The target is glutaredoxin 2 from Pseudomonadota.

Target sequence: MKLYVYDHCPFCVRSRMIFGLKDVACEIVTLPNDDEATPTRLIGKKMLPVLVTESNEAIGESLDIVNYIDATYGSPMLTGSENSAIEGWMDDASTRIYQLAVPRWASSDFEEFRQAPARQYFTAKKEAVFGPFPSLLEQTDSLVAEMNEKLAALETLISVTKRDGETLSLTDIRLFPLLRSLSIVKGMHWPPRVDAWRREIALRSQVNLNDDIAI

Starting minibinder sequence: IHWKRVTSPADAEALKEIIKPMLREAMRHGGENDSNENDPALLLMYTLILLDKGQYDLANAVFERVLERLQ

Predicted structure:
Amino acid sequence: MKLYVYDHCPFCVRSRMIFGLKDVACEIVTLPNDDEATPTRLIGKKMLPVLVTESNEAIGESLDIVNYIDATYGSPMLTGSENSAIEGWMDDASTRIYQLAVPRWASSDFEEFRQAPARQYFTAKKEAVFGPFPSLLEQTDSLVAEMNEKLAALETLISVTKRDGETLSLTDIRLFPLLRSLSIVKGMHWPPRVDAWRREIALRSQVNLNDDIAI
Amino acid sequence: IHWKRVTSPADAEALKEIIKPMLREAMRHGGENDSNENDPALLLMYTLILLDKGQYDLANAVFERVLERLQ
């Protein structure tokens, strides 16, 4: 199987996670961010992730890929209940996470941005939504302070009983990529349960965090 | 979707409450849609940012683009 991704992308991270969690063999193919031809050939639009299955079928929705792999290979792993309080937290936090992460992704050495045209493509698309990256970066101190308060709130929602390889749910598949996105931001104060949880999920999913490149 | 065009801070808070479940659904499914500058999740985030800045006319216009894509 081939999984087409961008390394920075939280939706692509969902799909990478299920392969790592279940130890399912997959060739991970990172595309340049300006490659319109490859996704369009596979699914009729420029969108990643895309899975090409063993039967040469393309799946272009991140959670459809997750559910396909979880149901098809071995026993289902995502059998836990979704956590509505954590989902509410993600609804509240997602925009702030993107405001912090997007300019940092664009300036970091991700494979999808190694060619200048690909980096320029991403920058133009995201600046149209989030505004000029220099102006966004000027907001870092206030956004970091706000996100540190949100992480303290998340600490109260993370169960301490989940640390030892407990049952996972789709809430875990959605939360980890957001916390990974935030890990590229210098100045995050990771509360103990949140920090233990994100590190455990990174280990189990075989998807690295970005603390080492934080800016 | 039933919503009122934002002309006041109270209208802005009402629209934020409508956007929350829409953003949840947009973030729950899909992928990184870079060839389409009209990604619903990104446009909803942009609407929220504009509401926070008090840029209500633009927030209304961006939100209308989101509603068009949900058809």

All structures and effects on binding here are computed, not measured, and may be mistaken.

## Design 1

If R24Y+M27D+M45S were the only difference from the starting design, would predicted binding stay the same? No, it would fall sharply, so the start remains the incumbent.

In the binder's first helix, R24 forms a salt bridge with target D91, and M27 rests against target F11 and Y98. M45, in the second helix, also meets target Y98. The variant cannot be placed reliably. Losing a charge pair and two hydrophobic side chains is a plausible cause, though their effects cannot be separated.

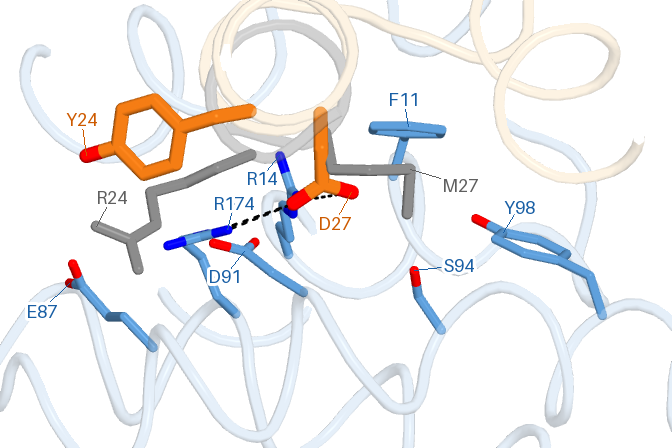
M27D and R24Y near target F11, D91 and Y98, with old side chains gray, new ones orange and target residues blue. These views use one predicted model apiece and draw its polar contacts as dashes; only those that persist from model to model count as bonds in the text.

## Design 2

Is M45I likely to strengthen binding? No, it is predicted to weaken it.

Methionine lies against target S94, T95, Y98 and F130, whereas isoleucine keeps only the aromatic partners. The shorter, branched side chain apparently cannot span this patch, and M45 stays.

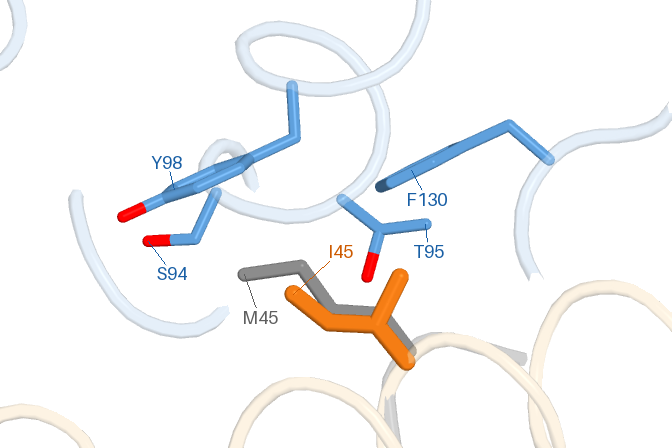
M45I beside target S94, T95, Y98 and F130.

## Design 3

Does A26P+E32D leave predicted binding increased, decreased or unchanged? Decreased, and the incumbent stands.

In the binder's loop, D32 preserves glutamate's contacts, including the salt bridge to target K126. P26 grazes target F11, where alanine had no steady partner. The contacts do not explain the decline, though proline may strain the first helix.

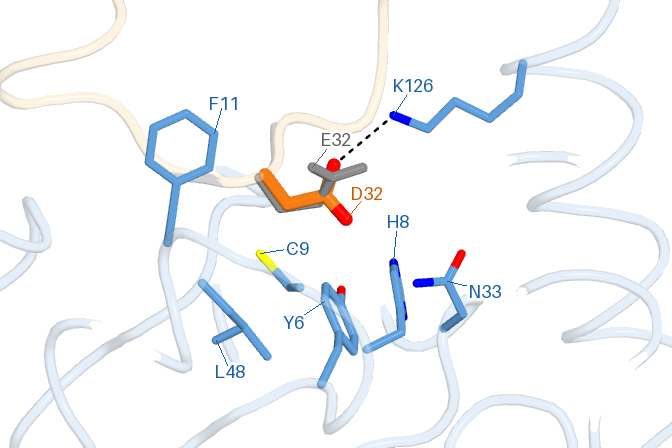
E32D among target Y6, C9, L48 and K126.

## Design 4

With I49L as the only change, would modelled binding remain the same? Yes, about the same, so I49 is kept.

From the second helix, either side chain sits against target T95, Q99 and F130. This spot seems to accept both hydrophobic shapes.

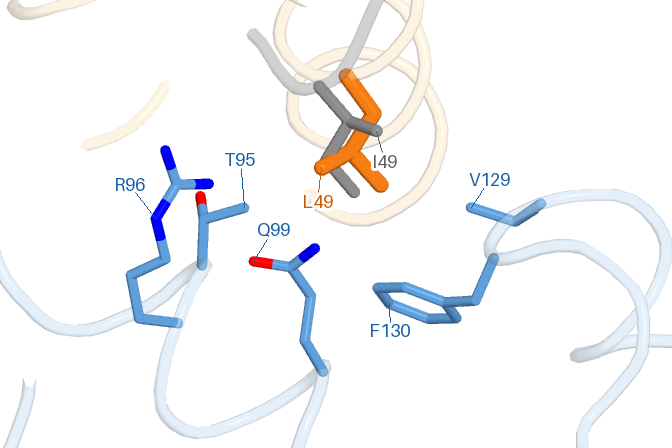
I49L beside target T95, Q99 and F130.

## Design 5

Is H29Y expected to tighten binding? No, it is probably neutral, and it is not adopted.

Histidine and tyrosine both merely brush target E61 from the loop, so the larger ring appears to add little.

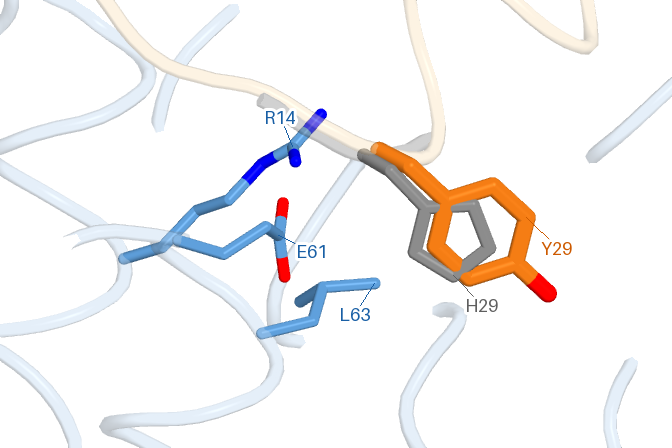
H29Y near target R14, E61 and L63.

## Design 6

Does N33L+D34L raise predicted binding, lower it or leave it unchanged? It leaves it roughly unchanged, and the incumbent stays.

Binder position 33 still leans on target M47. At 34, leucine gives up salt bridges to target K46 and K126 but makes backbone hydrogen bonds to target K46 and Y121. These gains and losses in the loop may cancel.

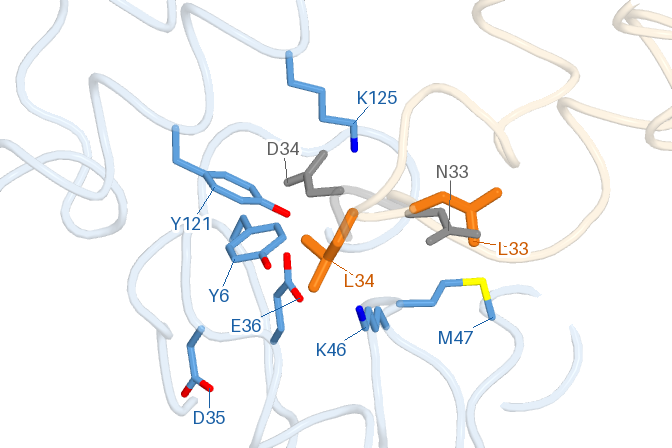
N33L and D34L near target K46, M47, Y121 and K125.

## Design 7

If N36V+Y46R were the only difference, would predicted binding hold steady? No, it would increase, making this the incumbent.

Loop residue N36 has no steady partner, while valine settles against target V129. In the second helix, R46 touches that same valine, as tyrosine did. The added hydrophobic contact may outweigh a lost salt bridge between binder D34 and target K46, but neither substitution is tested alone.

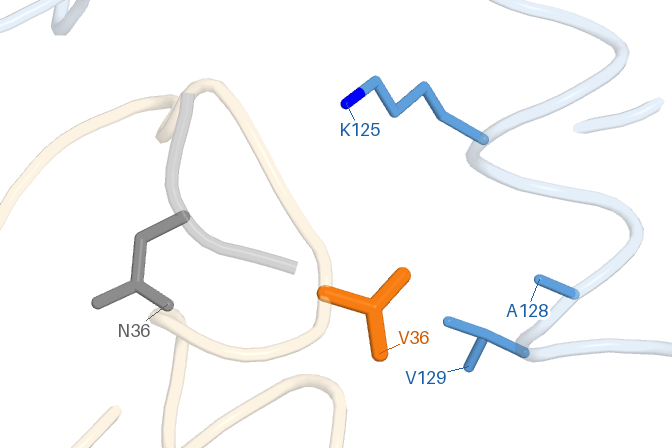
N36V near target K125, A128 and V129, with the old binder laid onto the new pose.

## Design 8

Is G31Y likely to improve binding? No, the prediction is neutral, and glycine stays.

G31 only skims the target. Tyrosine lies against target M47 and E61, but binder N33 loses its own contact with that methionine, which suggests an even trade within the loop.

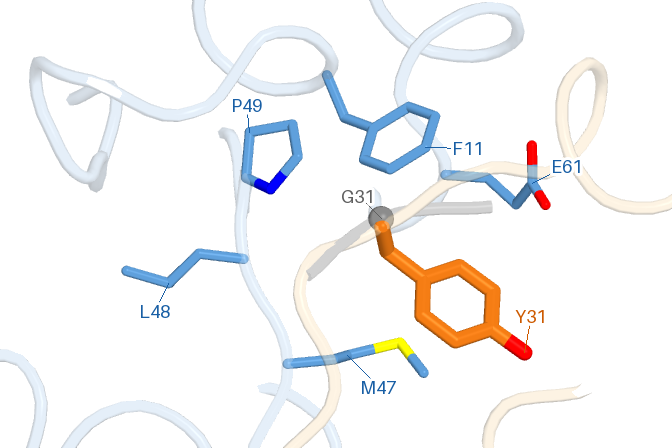
G31Y beside target F11, M47 and E61.

## Design 9

Is computed binding higher, lower or unchanged with G31V+L42V? Much lower, so neither is kept.

V31 gains contact with target M47. In the second helix, L42 reaches target V129 and F130, while valine reaches only V129. Losing the aromatic partner may be costly, but a branched residue replacing glycine could also strain the loop.

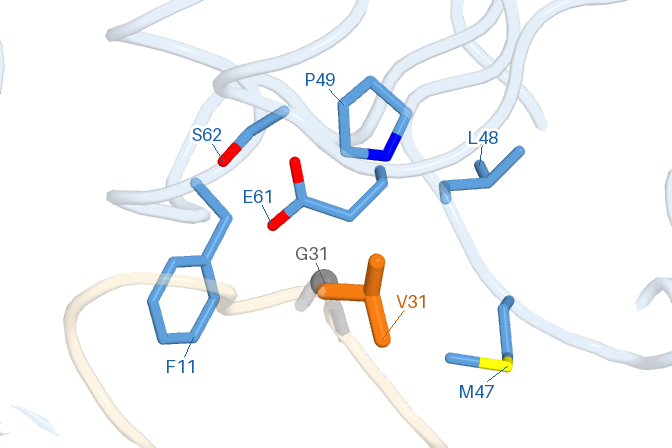
G31V near target M47, E61 and S62.

## Design 10

Would predicted binding be the same if M22L+D34G+L48E were the only change? No, it would rise, and all three pass into the new incumbent.

Binder L48, in the second helix, hardly reaches target T95. Glutamate hydrogen-bonds to it and forms a salt bridge with target R96. G34 retains backbone bonds to target K46 and Y121, and binder position 22 has no steady contact either way. The new polar pairing is an appealing explanation, though it is not isolated.

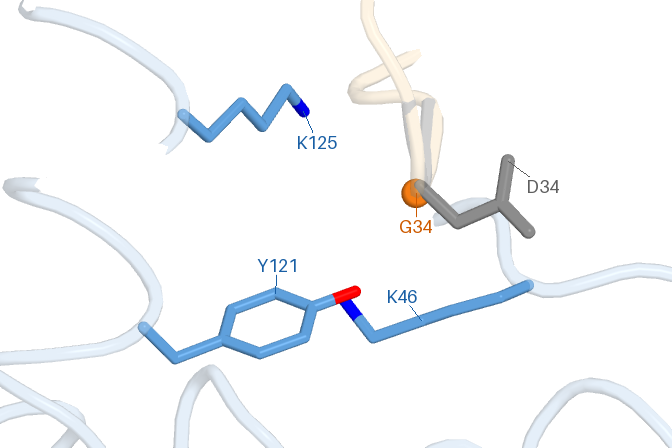
D34G beside target K46, Y121 and K125.

## Design 11

Is R46L likely to strengthen binding? No, it is predicted to weaken it greatly, and arginine stays.

R46 rests on target V129, and the leucine variant has no dependable bound structure. Since tyrosine also supports a modelled complex, the position may prefer a long side chain with a polar end. That contact alone does not explain so large a drop.

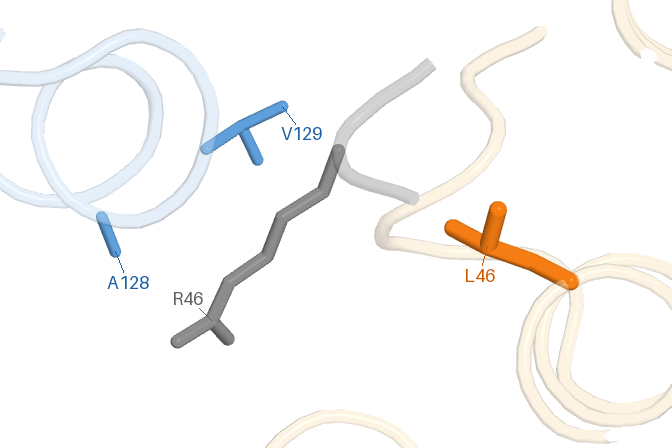
R46L near target A128 and V129, with the variant laid onto the earlier design's pose.

## Design 12

Does R28A increase, decrease or preserve predicted binding? It roughly preserves it, and the incumbent holds.

At the end of the first helix, R28 pairs with target E82 but also lies close to positively charged target R174. Alanine removes attraction and repulsion together, which may balance out.

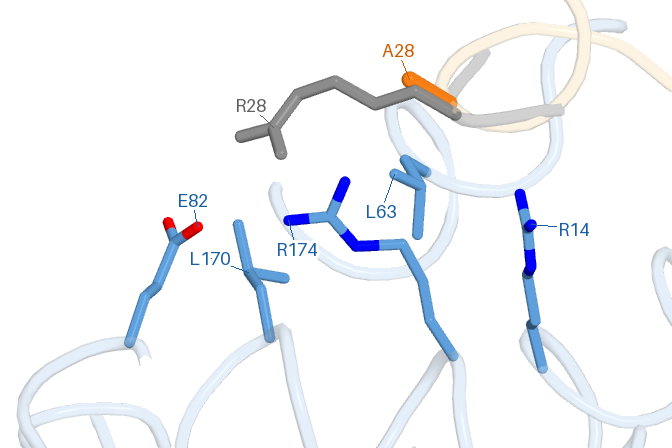
R28A among target R14, E82 and R174.

## Design 13

If only H29R+E32I+N33E set a design apart from the incumbent, would modelled binding match? No, it would decrease, so none is retained.

R29 gains a salt bridge to target E61. However, I32 loses glutamate's contacts with target Y6 and C9, its backbone bond to target L48 and its salt bridges to target K125 and K126. E33 makes only glancing contacts, and binder G30 loses its bond to target S62. The loop as a whole seems to loosen.

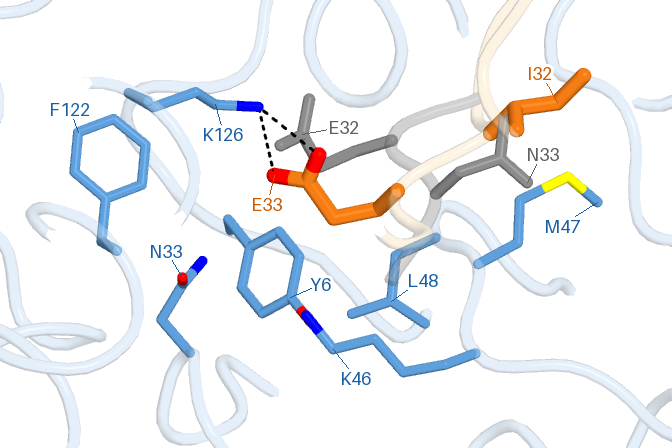
E32I and N33E near target Y6, M47, L48 and K126.

## Design 14

Should E32W+N33Q be expected to strengthen binding? No, it probably weakens it, and the incumbent remains.

Tryptophan meets target C9, Y98 and K126 but lacks glutamate's salt bridges and backbone bond. Q33 has only a light touch on target M47, and binder G30 again loses its bond to target S62. Bulk appears to be a poor replacement for this polar network.

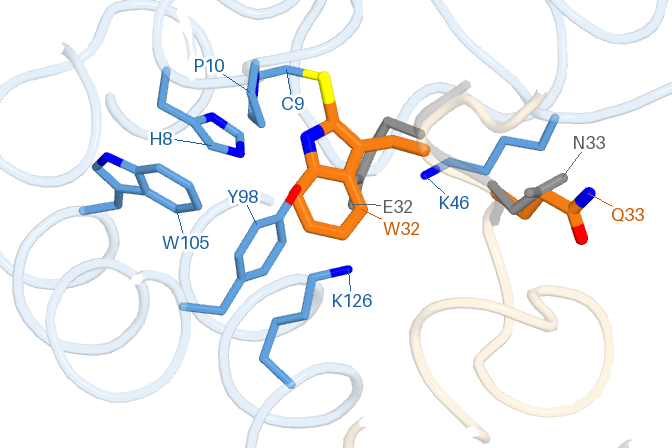
E32W and N33Q near target C9, K46, Y98 and K126.

## Design 15

With K20W+G30T, is predicted binding stronger, weaker or unchanged? Essentially unchanged, so neither is carried forward.

In the first helix, W20 forfeits lysine's salt bridge to target D92. In the loop, T30 adds contact with target F11 and keeps the backbone bonds to target E61 and S62. One may offset the other.

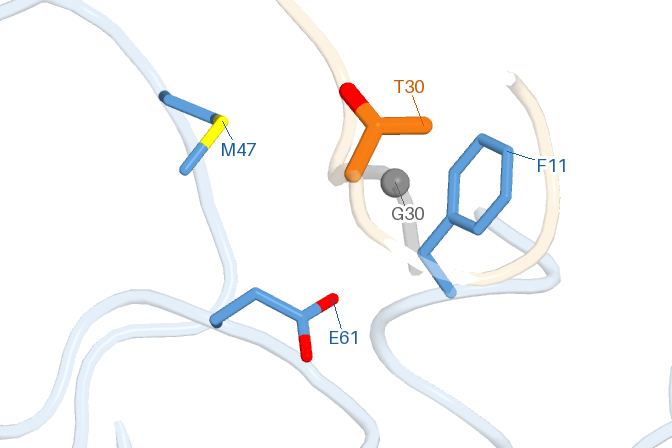
G30T beside target F11, M47 and E61.

## Design 16

If S35D were the sole difference, would predicted binding stay the same? No, it would increase, and this design becomes the incumbent.

Serine grazes target K125, while aspartate has no steady partner. Nearby, binder E32 exchanges its salt bridges for hydrogen bonds to target H8 and N33, and binder H29 settles against target E61. The benefit may be indirect, arising from a shift in the loop's shape.

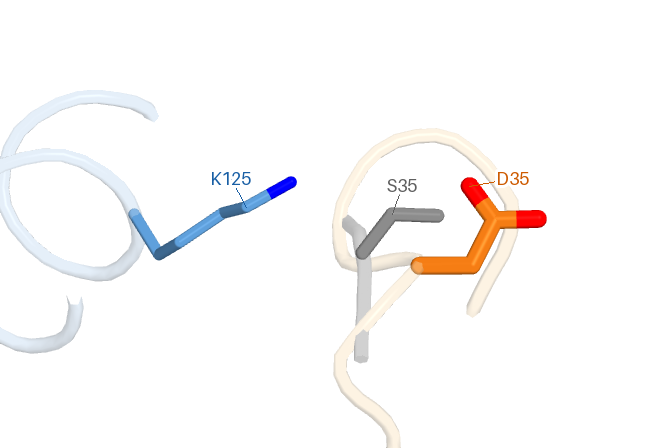
S35D near target K125.

## What the predictions favor

The best design overall carries M22L+D34G+S35D+N36V+Y46R+L48E and is predicted to bind far better than the start, with a confidently modelled interface.

Its sequence: IHWKRVTSPADAEALKEIIKPLLREAMRHGGENGDVENDPALLLMRTEILLDKGQYDLANAVFERVLERLQ

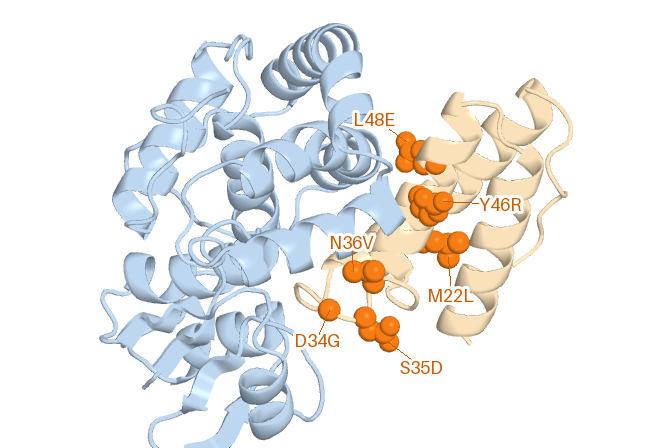
The whole final complex, with the target pale blue, the binder pale orange and side chains that differ from the start as orange spheres.

The predictions favor a second helix that covers target Y98, V129 and F130 with hydrophobic side chains: methionine at binder position 45, isoleucine or leucine at 49, and probably leucine at 42. Beside them, binder R46 hydrogen-bonds to the backbone of target A128 and V129 in the final model, and acidic residues at binder 48 and 52 pair with target R96. On the first helix, R24 and M27 engage target D91 and Y98, although neither is tested alone.

In the loop, the favored combination is glutamate at 32, glycine at 34, aspartate at 35 and valine at 36, with backbone bonds to target K46, L48 and S62 intact. Binder positions 28 and 29 each tolerate the single substitution tried. The predictions argue against isoleucine at 45 and leucine at 46. Less certainly, since these come in combinations, they also argue against proline in the first helix, valines at 31 and 42, and hydrophobic replacements for E32.